A binder at this site on the adenylate kinase-like protein from Beijerinckia indica has to complement two kinds of surface at once. One is a glycine-rich loop lined with backbone amides, of the kind that usually cradles phosphate. The other is a neighbouring helix that mixes charged, polar and hydrocarbon side chains.

Target sequence: MVVTHRLLLFGVSGVGKTTACRSYTLRHANVLCLNAGSLLSAASHCEANELRSSSSDAIIRRQFFLADALDRQLRGCNAELVIIDGHAIIDNNRELVRVPVEVVQSLKPHGLLLLEASVSDIFHRRLERKQCPYRSELELSLEMEQERQAVESYANELGLPFEKACSTKGFELDAIVQAIRPRLG

Starting minibinder, 91 residues: SYEEIKREVRKRLKFAYENALGEEFDDEIEIFVQKSDDNDDAAVVLNIKGRQITLIQVEGEWYLLVFENGTRRVFEVLDDKVIFLETLEAR

Structure prediction before any mutation:
């Protein structure tokens, strides 16, 4: 039986994590990539925009369904590595809501990854998407700082391997995954 | 809407699966479309007959990935044909 390692890949919306993750699967045989927001939308029968516009308490309660949704998606899966891209900080259009460490723990991750990029790059990518609410570069910078602080806190509290990388043009996950993979147990 | 996207993704998955594998795709299989936090790219991941079937879109281009028996076959999915690209070996 193949042991499946679970990596959580964090980073604010627009950082490039889903693209990096899926590009990684094109080059590696036994890797699966999943999007946490999509798993939650399916499990809660709500679109992502509806989830994000909810109160902070509602957002947090819904995050606890993610573990069951992930396990259901992975039934019968033989992948050696699963990368789940998601957020530690959720913008509900009023405030920034932090995902509790208990939700992260419930996913039984073996390691955490954080992807960052320049504030300017992320800002301009978000302007192109039209579905994101307007946020200034300063507000985005605050979101990014809170994302980093949350992920570092999760890694420390849960005693998990952690690696961080800066996404630049042509960025590939290979180096950061290679760096963390020997430490997953 | 999600249902419109799901219908289009299912149609592309059926086309890709049947052309890549030469087997009938079961229309009753439930799918969940994975969205991207970066753009409008979509993906679906399924386990069918012991195979891991992944349809993904990367920067607008569609690929079918079939993992079975320690290898992954990679196909490019175009509107009117499916092209085998390569086989990747598990380590």
């Amino acid at each position: 039986m193949v042991v499946t390692h679970r990596l959580l890949l964090f980073g604010v919306s627009g950082v490039g994590k889903t693209t990096a993750c899926r590009s990684y699967t094109l080059r590696h045989a036994n890797v699966l990539c999943l999007n946490a927001g999509s798993l939650l939308s399916a499990a809660s029968h709500c679109e992502a925009n509806e989830l994000r516009s909810s109160s902070s308490d509602a957002i947090i309660r819904r995050q606890f369904f993610l573990a069951d949704a992930l396990d259901r998606q992975l039934r019968g899966c033989n992948a050696e590595l699963v990368i789940i891209d998601g957020h530690a900080i959720i913008d509900n259009n009023r405030e920034l809501v932090r995902v509790p460490v208990e939700v992260v723990q419930s996913l039984k991750p073996h390691g955490l990854l954080l992807l960052e990029a320049s504030v300017s790059d992320i800002f301009h990518r978000r302007l192109e998407r039209k579905q994101c609410p307007y946020r200034s570069e300063l507000e985005l910078s605050l979101e990014m700082e809170q994302e980093r602080q949350a992920v570092e806190s999760y890694a420390n509290e849960l005693g998990l391997p952690f690696e961080k990388a800066c996404s630049t043009k042509g960025f590939e996950l290979d180096a950061i995954v290679q760096a963390i993979r020997p430490r997953l147990g | 809407s999600y249902e419109e996207i799901k219908r289009e993704v299912r149609k592309r998955l059926k086309f890709a699966y049947e052309n890549a594998l030469g087997e009938e795709f079961d229309d009753e299989i439930e799918i969940f479309v994975q969205k991207s936090d970066d753009n409008d790219d979509a993906a679906v991941v399924l386990n069918i007959k012991g195979r891991q079937i992944t349809l993904i879109q990367v920067e607008g281009e569609w690929y079918l990935l079939v993992f079975e028996n320690g290898t992954r076959r990679v196909f490019e999915v175009l509107d009117d044909k499916v092209i085998f690209l390569e086989t990747l070996e598990a380590r």

All structures here are models, and every effect on binding is computed from them, not measured. At the start, binder Asp37 and Asp38 occupy the glycine-rich loop, while the binder's sheet lies across target Arg22, Thr25, Leu26 and Ala29. Each mutant is compared with the reference, the best design so far.

## Mutant 1: V58A

V58A is predicted to weaken binding. In the binder's second strand, Val58 rests against target Arg22 and Leu26, whereas alanine only grazes Leu26. Removing the branched side chain probably leaves this patch underfilled.

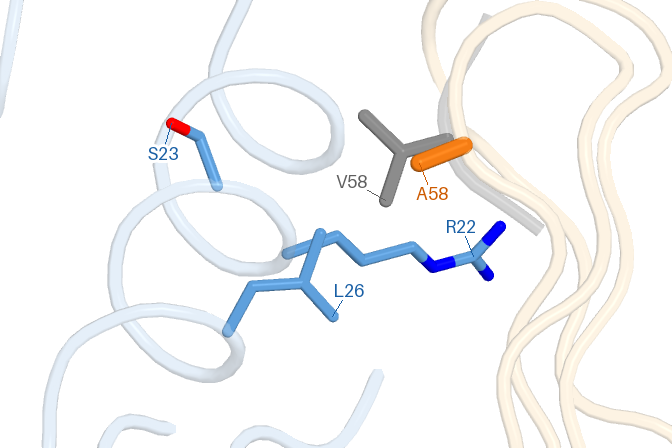
V58A near target Arg22, Ser23 and Leu26, with the old side chain gray, the new one orange and target residues blue. Only one of the repeated predictions is pictured each time, with dashes for its possible hydrogen bonds; the text goes by what most predictions agree on, which may be fewer bonds.

## Mutant 2: E89N

With E89N, predicted affinity holds steady. Glutamate and asparagine alike only brush target Ala29 from the binder's fifth strand, so the charge seems dispensable.

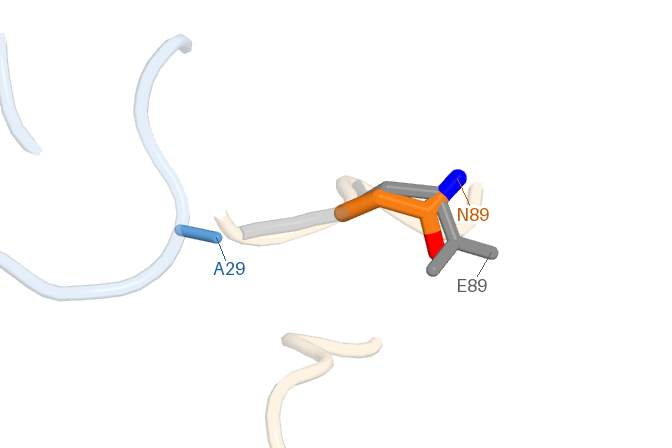
E89N beside target Ala29.

## Mutant 3: A42M

A42M leaves computed binding about level. This first-strand position makes only glancing contact with target Arg22, even as methionine. Binder Phe32 picks up packing against target Ser38 and Leu39, without evident benefit.

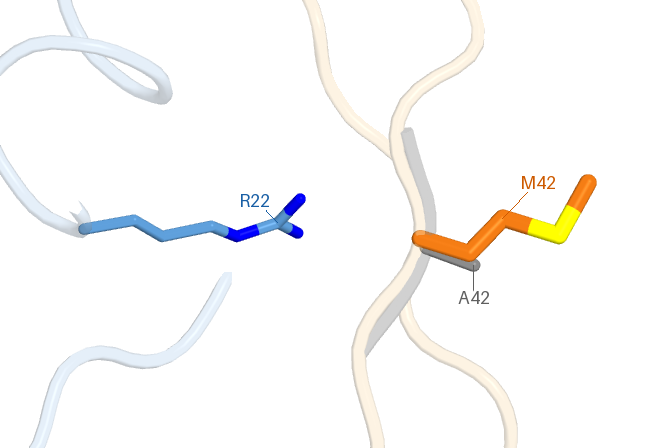
A42M beside target Arg22.

## Mutant 4: E59I

The modelled interface deteriorates sharply with E59I. Glu59, in a binder loop, lies against target Thr19, but the mutant cannot be placed reliably on the target. A branched hydrocarbon may suit this loop poorly, though the contacts cannot establish a cause.

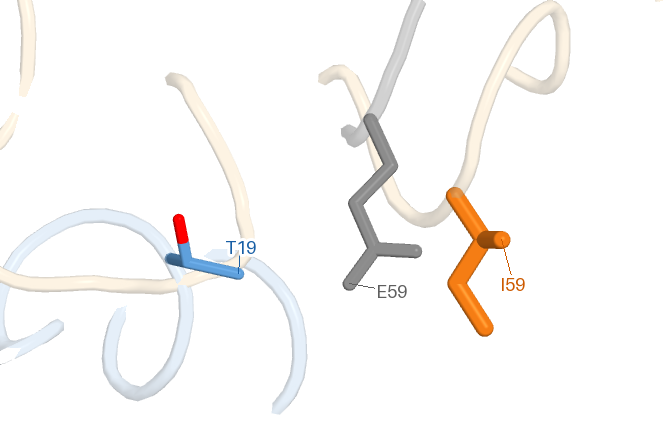
E59I near target Thr19, with the mutant laid onto the earlier design's pose.

## Mutant 5: K81E

Predicted affinity is essentially unmoved by K81E. Neither side chain makes lasting contact with the target from this binder loop, which probably explains why reversing the charge is tolerated.

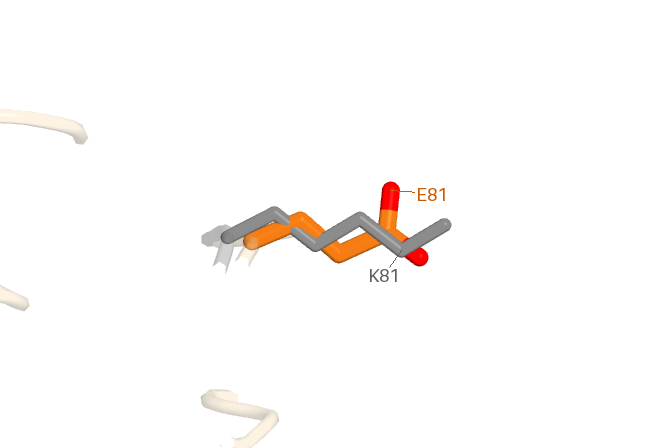
K81E, with no target residue close enough to draw.

## Mutant 6: I56Q

I56Q is predicted to stabilize the complex. Ile56, in the binder's second strand, packs against target Arg22 and Leu26. Glutamine gives up Leu26 but stays against Arg22, adding hydrogen bonds to that residue's backbone and to target Thr25. Binder Val58 also reaches target Ser23.

The gain plausibly comes from an amide that satisfies polar groups isoleucine can only cover. This mutant becomes the reference.

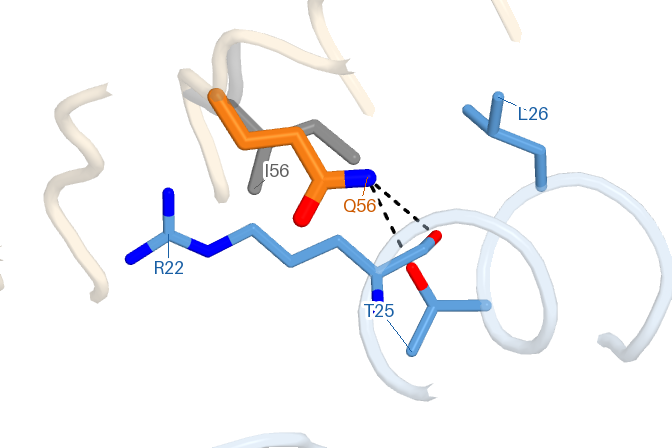
I56Q among target Arg22, Thr25 and Leu26.

## Mutant 7: R72Q

Computed binding goes up with R72Q. From the binder's fourth strand, Arg72 hydrogen-bonds to the backbone of target Thr25, His28, Ala29 and Val31, where the helix ends. Glutamine bonds to the backbone of Thr25 and Asn30 and still lies against Ala29.

Some packing by binder Gln34, Val58 and Leu65 is lost, so the contacts alone do not explain the gain. A neutral amide may be cheaper to remove from water than a charged guanidinium. The reference now carries I56Q/R72Q.

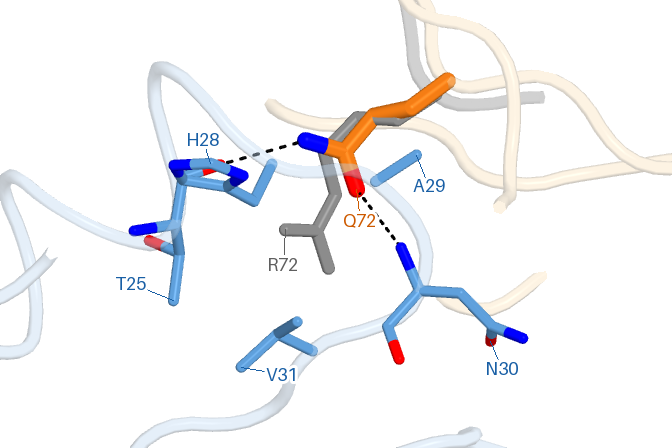
R72Q near target Thr25, His28, Ala29, Asn30 and Val31.

## Mutant 8: S36W

S36W is predicted to destabilize the complex. Ser36 sits against target Thr18, just ahead of the binder's paired aspartates. Tryptophan leaves Thr18 and merely skims target Asn35 and Ser38, while binder Asp37 loses its salt bridge to target Lys17. The bulky ring probably disturbs the seating of the loop.

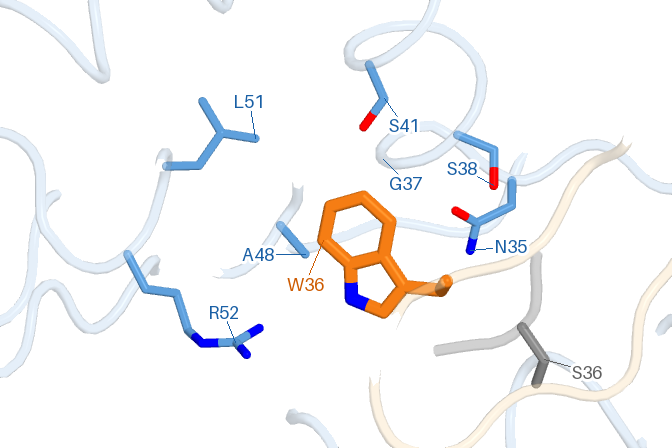
S36W near target Asn35, Gly37 and Ser38, with the old binder laid onto the new pose.

## Mutant 9: E89Y

E89Y makes no appreciable difference to predicted affinity. Like glutamate and asparagine, tyrosine scarcely reaches target Ala29, suggesting that this binder position is too peripheral for side-chain chemistry to matter much.

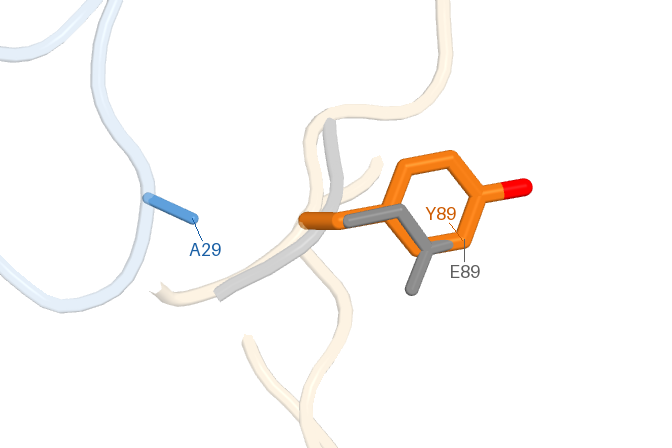
E89Y beside target Ala29.

## Mutant 10: A43I

Predicted affinity falls steeply with A43I. Ala43, in the binder's first strand, is only just in touch with target Arg22, and isoleucine packs against it. However, the backbone of binder Gln34 and Lys35 loses its hydrogen bonds to that arginine, and binder Asp38 shifts its bonding in the glycine-rich loop. The added bulk appears to crowd an existing network.

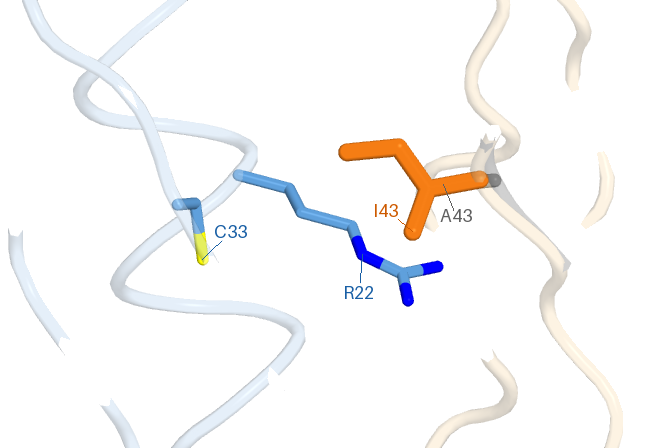
A43I near target Arg22 and Cys33.

## Mutant 11: Y2N

The modelled interface is neither better nor worse with Y2N. In the binder's first helix, asparagine replaces tyrosine's faint contact with target Glu47 with a hydrogen bond. At this outlying spot, water may be an equally good partner.

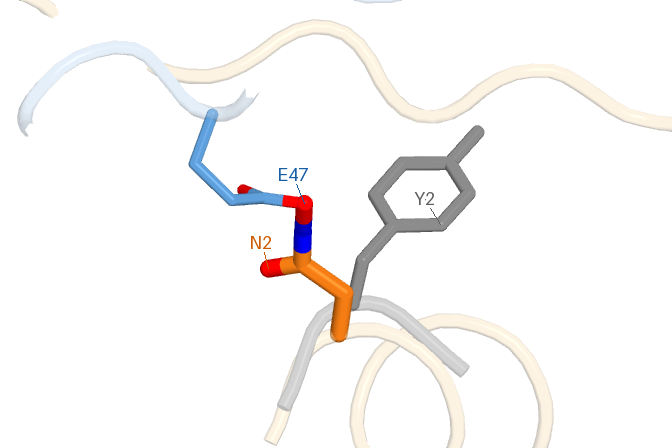
Y2N beside target Glu47.

## Mutant 12: A43E

A43E is predicted to weaken binding. Glutamate packs against target Arg22 and forms a salt bridge that alanine cannot, but binder Gln34 and Gln56 lose their hydrogen bonds to that residue. Together with the isoleucine result, this suggests too little room for a larger side chain, even one of complementary charge.

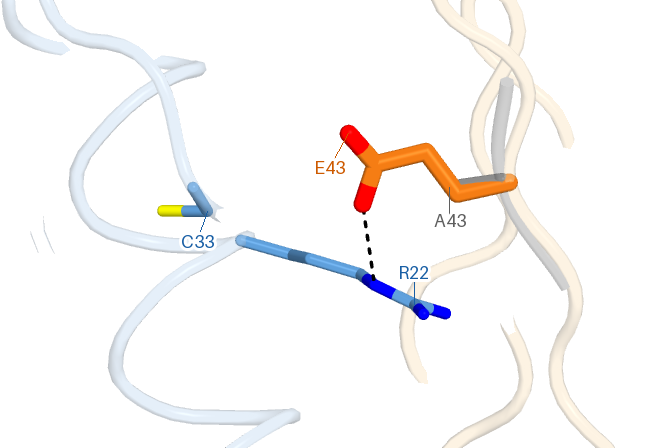
A43E near target Arg22 and Cys33.

## Mutant 13: Q56Y

Computed binding goes down with Q56Y. Tyrosine packs against target Arg22 and Thr25 and bonds to the backbone of target Cys33, but forfeits glutamine's hydrogen bonds to the helix. Neither isoleucine nor tyrosine makes those bonds, which supports the idea that the amide's fit is what counts.

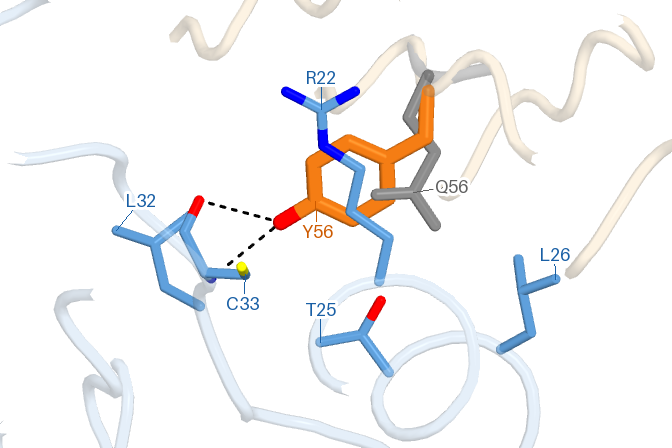
Q56Y among target Arg22, Thr25, Leu26, Leu32 and Cys33.

## Mutant 14: E86R

E86R has no clear effect on predicted affinity. Glu86, in the binder's fifth strand, hardly meets target Leu26, while arginine hydrogen-bonds to its backbone. The cost of ordering a long, flexible side chain may offset the new bond.

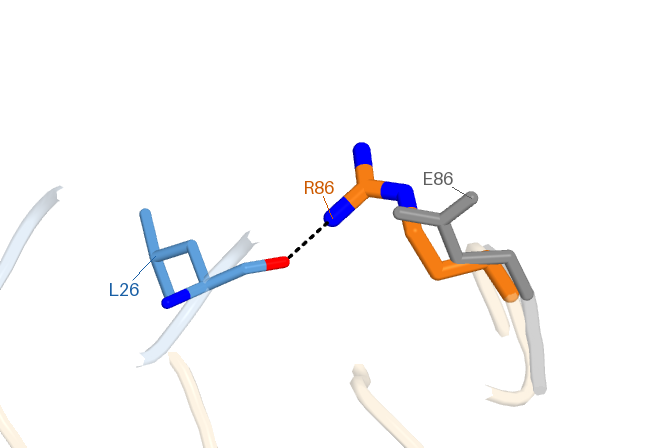
E86R beside target Leu26.

## Mutant 15: L55F

Computed binding stays much the same with L55F. Although next to binder Gln56 in the second strand, neither leucine nor phenylalanine consistently touches the target. Neighbouring side chains in a strand point opposite ways, so the ring probably faces away.

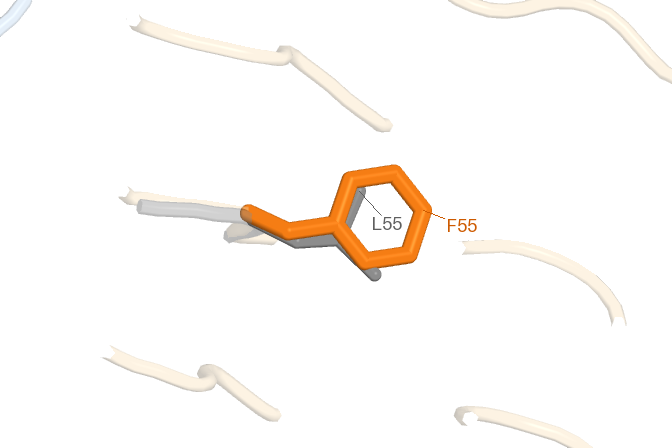
L55F, with no target residue close enough to draw.

## Mutant 16: L65Y

L65Y is predicted to destabilize the complex severely. Leu65, in the binder's third strand, rests on target Thr25, and tyrosine extends the contact to target Leu26. The contacts do not account for so large a penalty, though a rigid ring with a hydroxyl may fit poorly between sheet and helix.

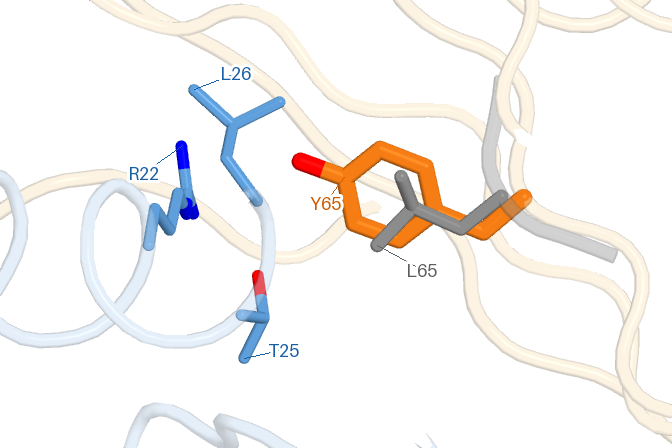
L65Y near target Arg22, Thr25 and Leu26.

## Mutant 17: D38E

Predicted affinity remains about the same with D38E. Binder Asp38 accepts hydrogen bonds from the target backbone between Gly16 and Thr19, much as a phosphate would, and from the Thr19 side chain. Glutamate instead engages the backbone from target Gly14 to Thr18, while binder Asp37 loses its salt bridge to target Lys17. Either carboxylate appears to suit the loop.

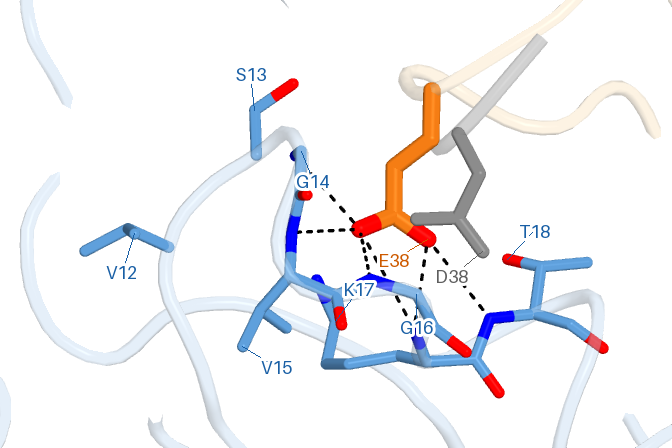
D38E beside the target loop from Val12 to Thr18.

## Mutant 18: R91K

R91K leaves the modelled interface comparable to the reference. The binder's terminal Arg91 lies near the like charge of target Arg181, whereas lysine lightly touches target Glu80. Any relief from repulsion is probably small at a mobile chain end.

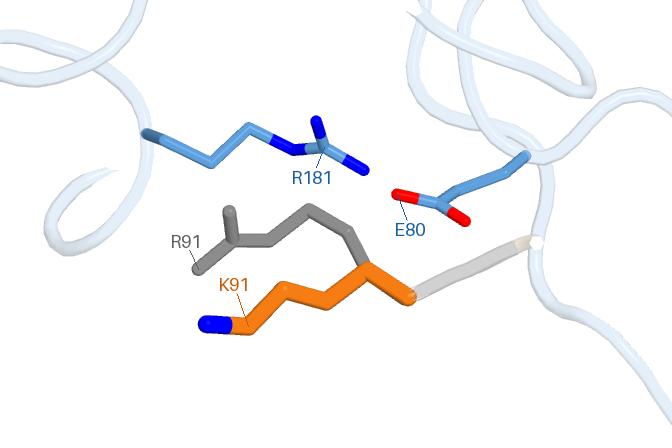
R91K near target Glu80 and Arg181.

## What the predictions favor

The best design carries I56Q/R72Q. Its modelled interface is confidently placed, and its predicted binding is far better than that of the start.

Final sequence: SYEEIKREVRKRLKFAYENALGEEFDDEIEIFVQKSDDNDDAAVVLNIKGRQITLQQVEGEWYLLVFENGTQRVFEVLDDKVIFLETLEAR

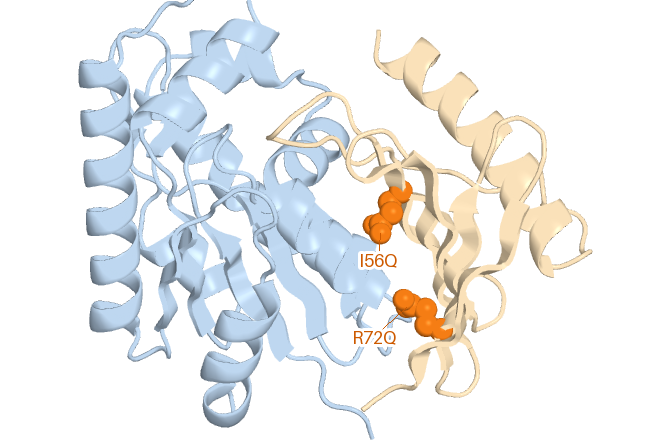
The final complex, with the target pale blue, the binder pale orange and the changed side chains as orange spheres.

In the models, an acidic binder loop fills the phosphate-type site. Binder Asp37 pairs with target Lys17, and binder position 38 offers a carboxylate, from aspartate or glutamate, to the backbone amides. Along the target helix, the predictions favor glutamine at binder positions 56 and 72, where neutral amides meet backbone groups. They also favor keeping Val58 and Leu65 for aliphatic packing, Glu59 against target Thr19, and small residues at binder positions 36 and 43.

The swaps to avoid are those that crowd target Arg22 from binder position 43, put aromatic rings at 36, 56 or 65, trim Val58 to alanine or place isoleucine at 59. Binder positions 2, 42, 55, 81, 86, 89 and 91 tolerate the swaps tried but offer no clear gain. The predictions favor side chains that fit the existing hydrogen-bond network over those that simply add contact.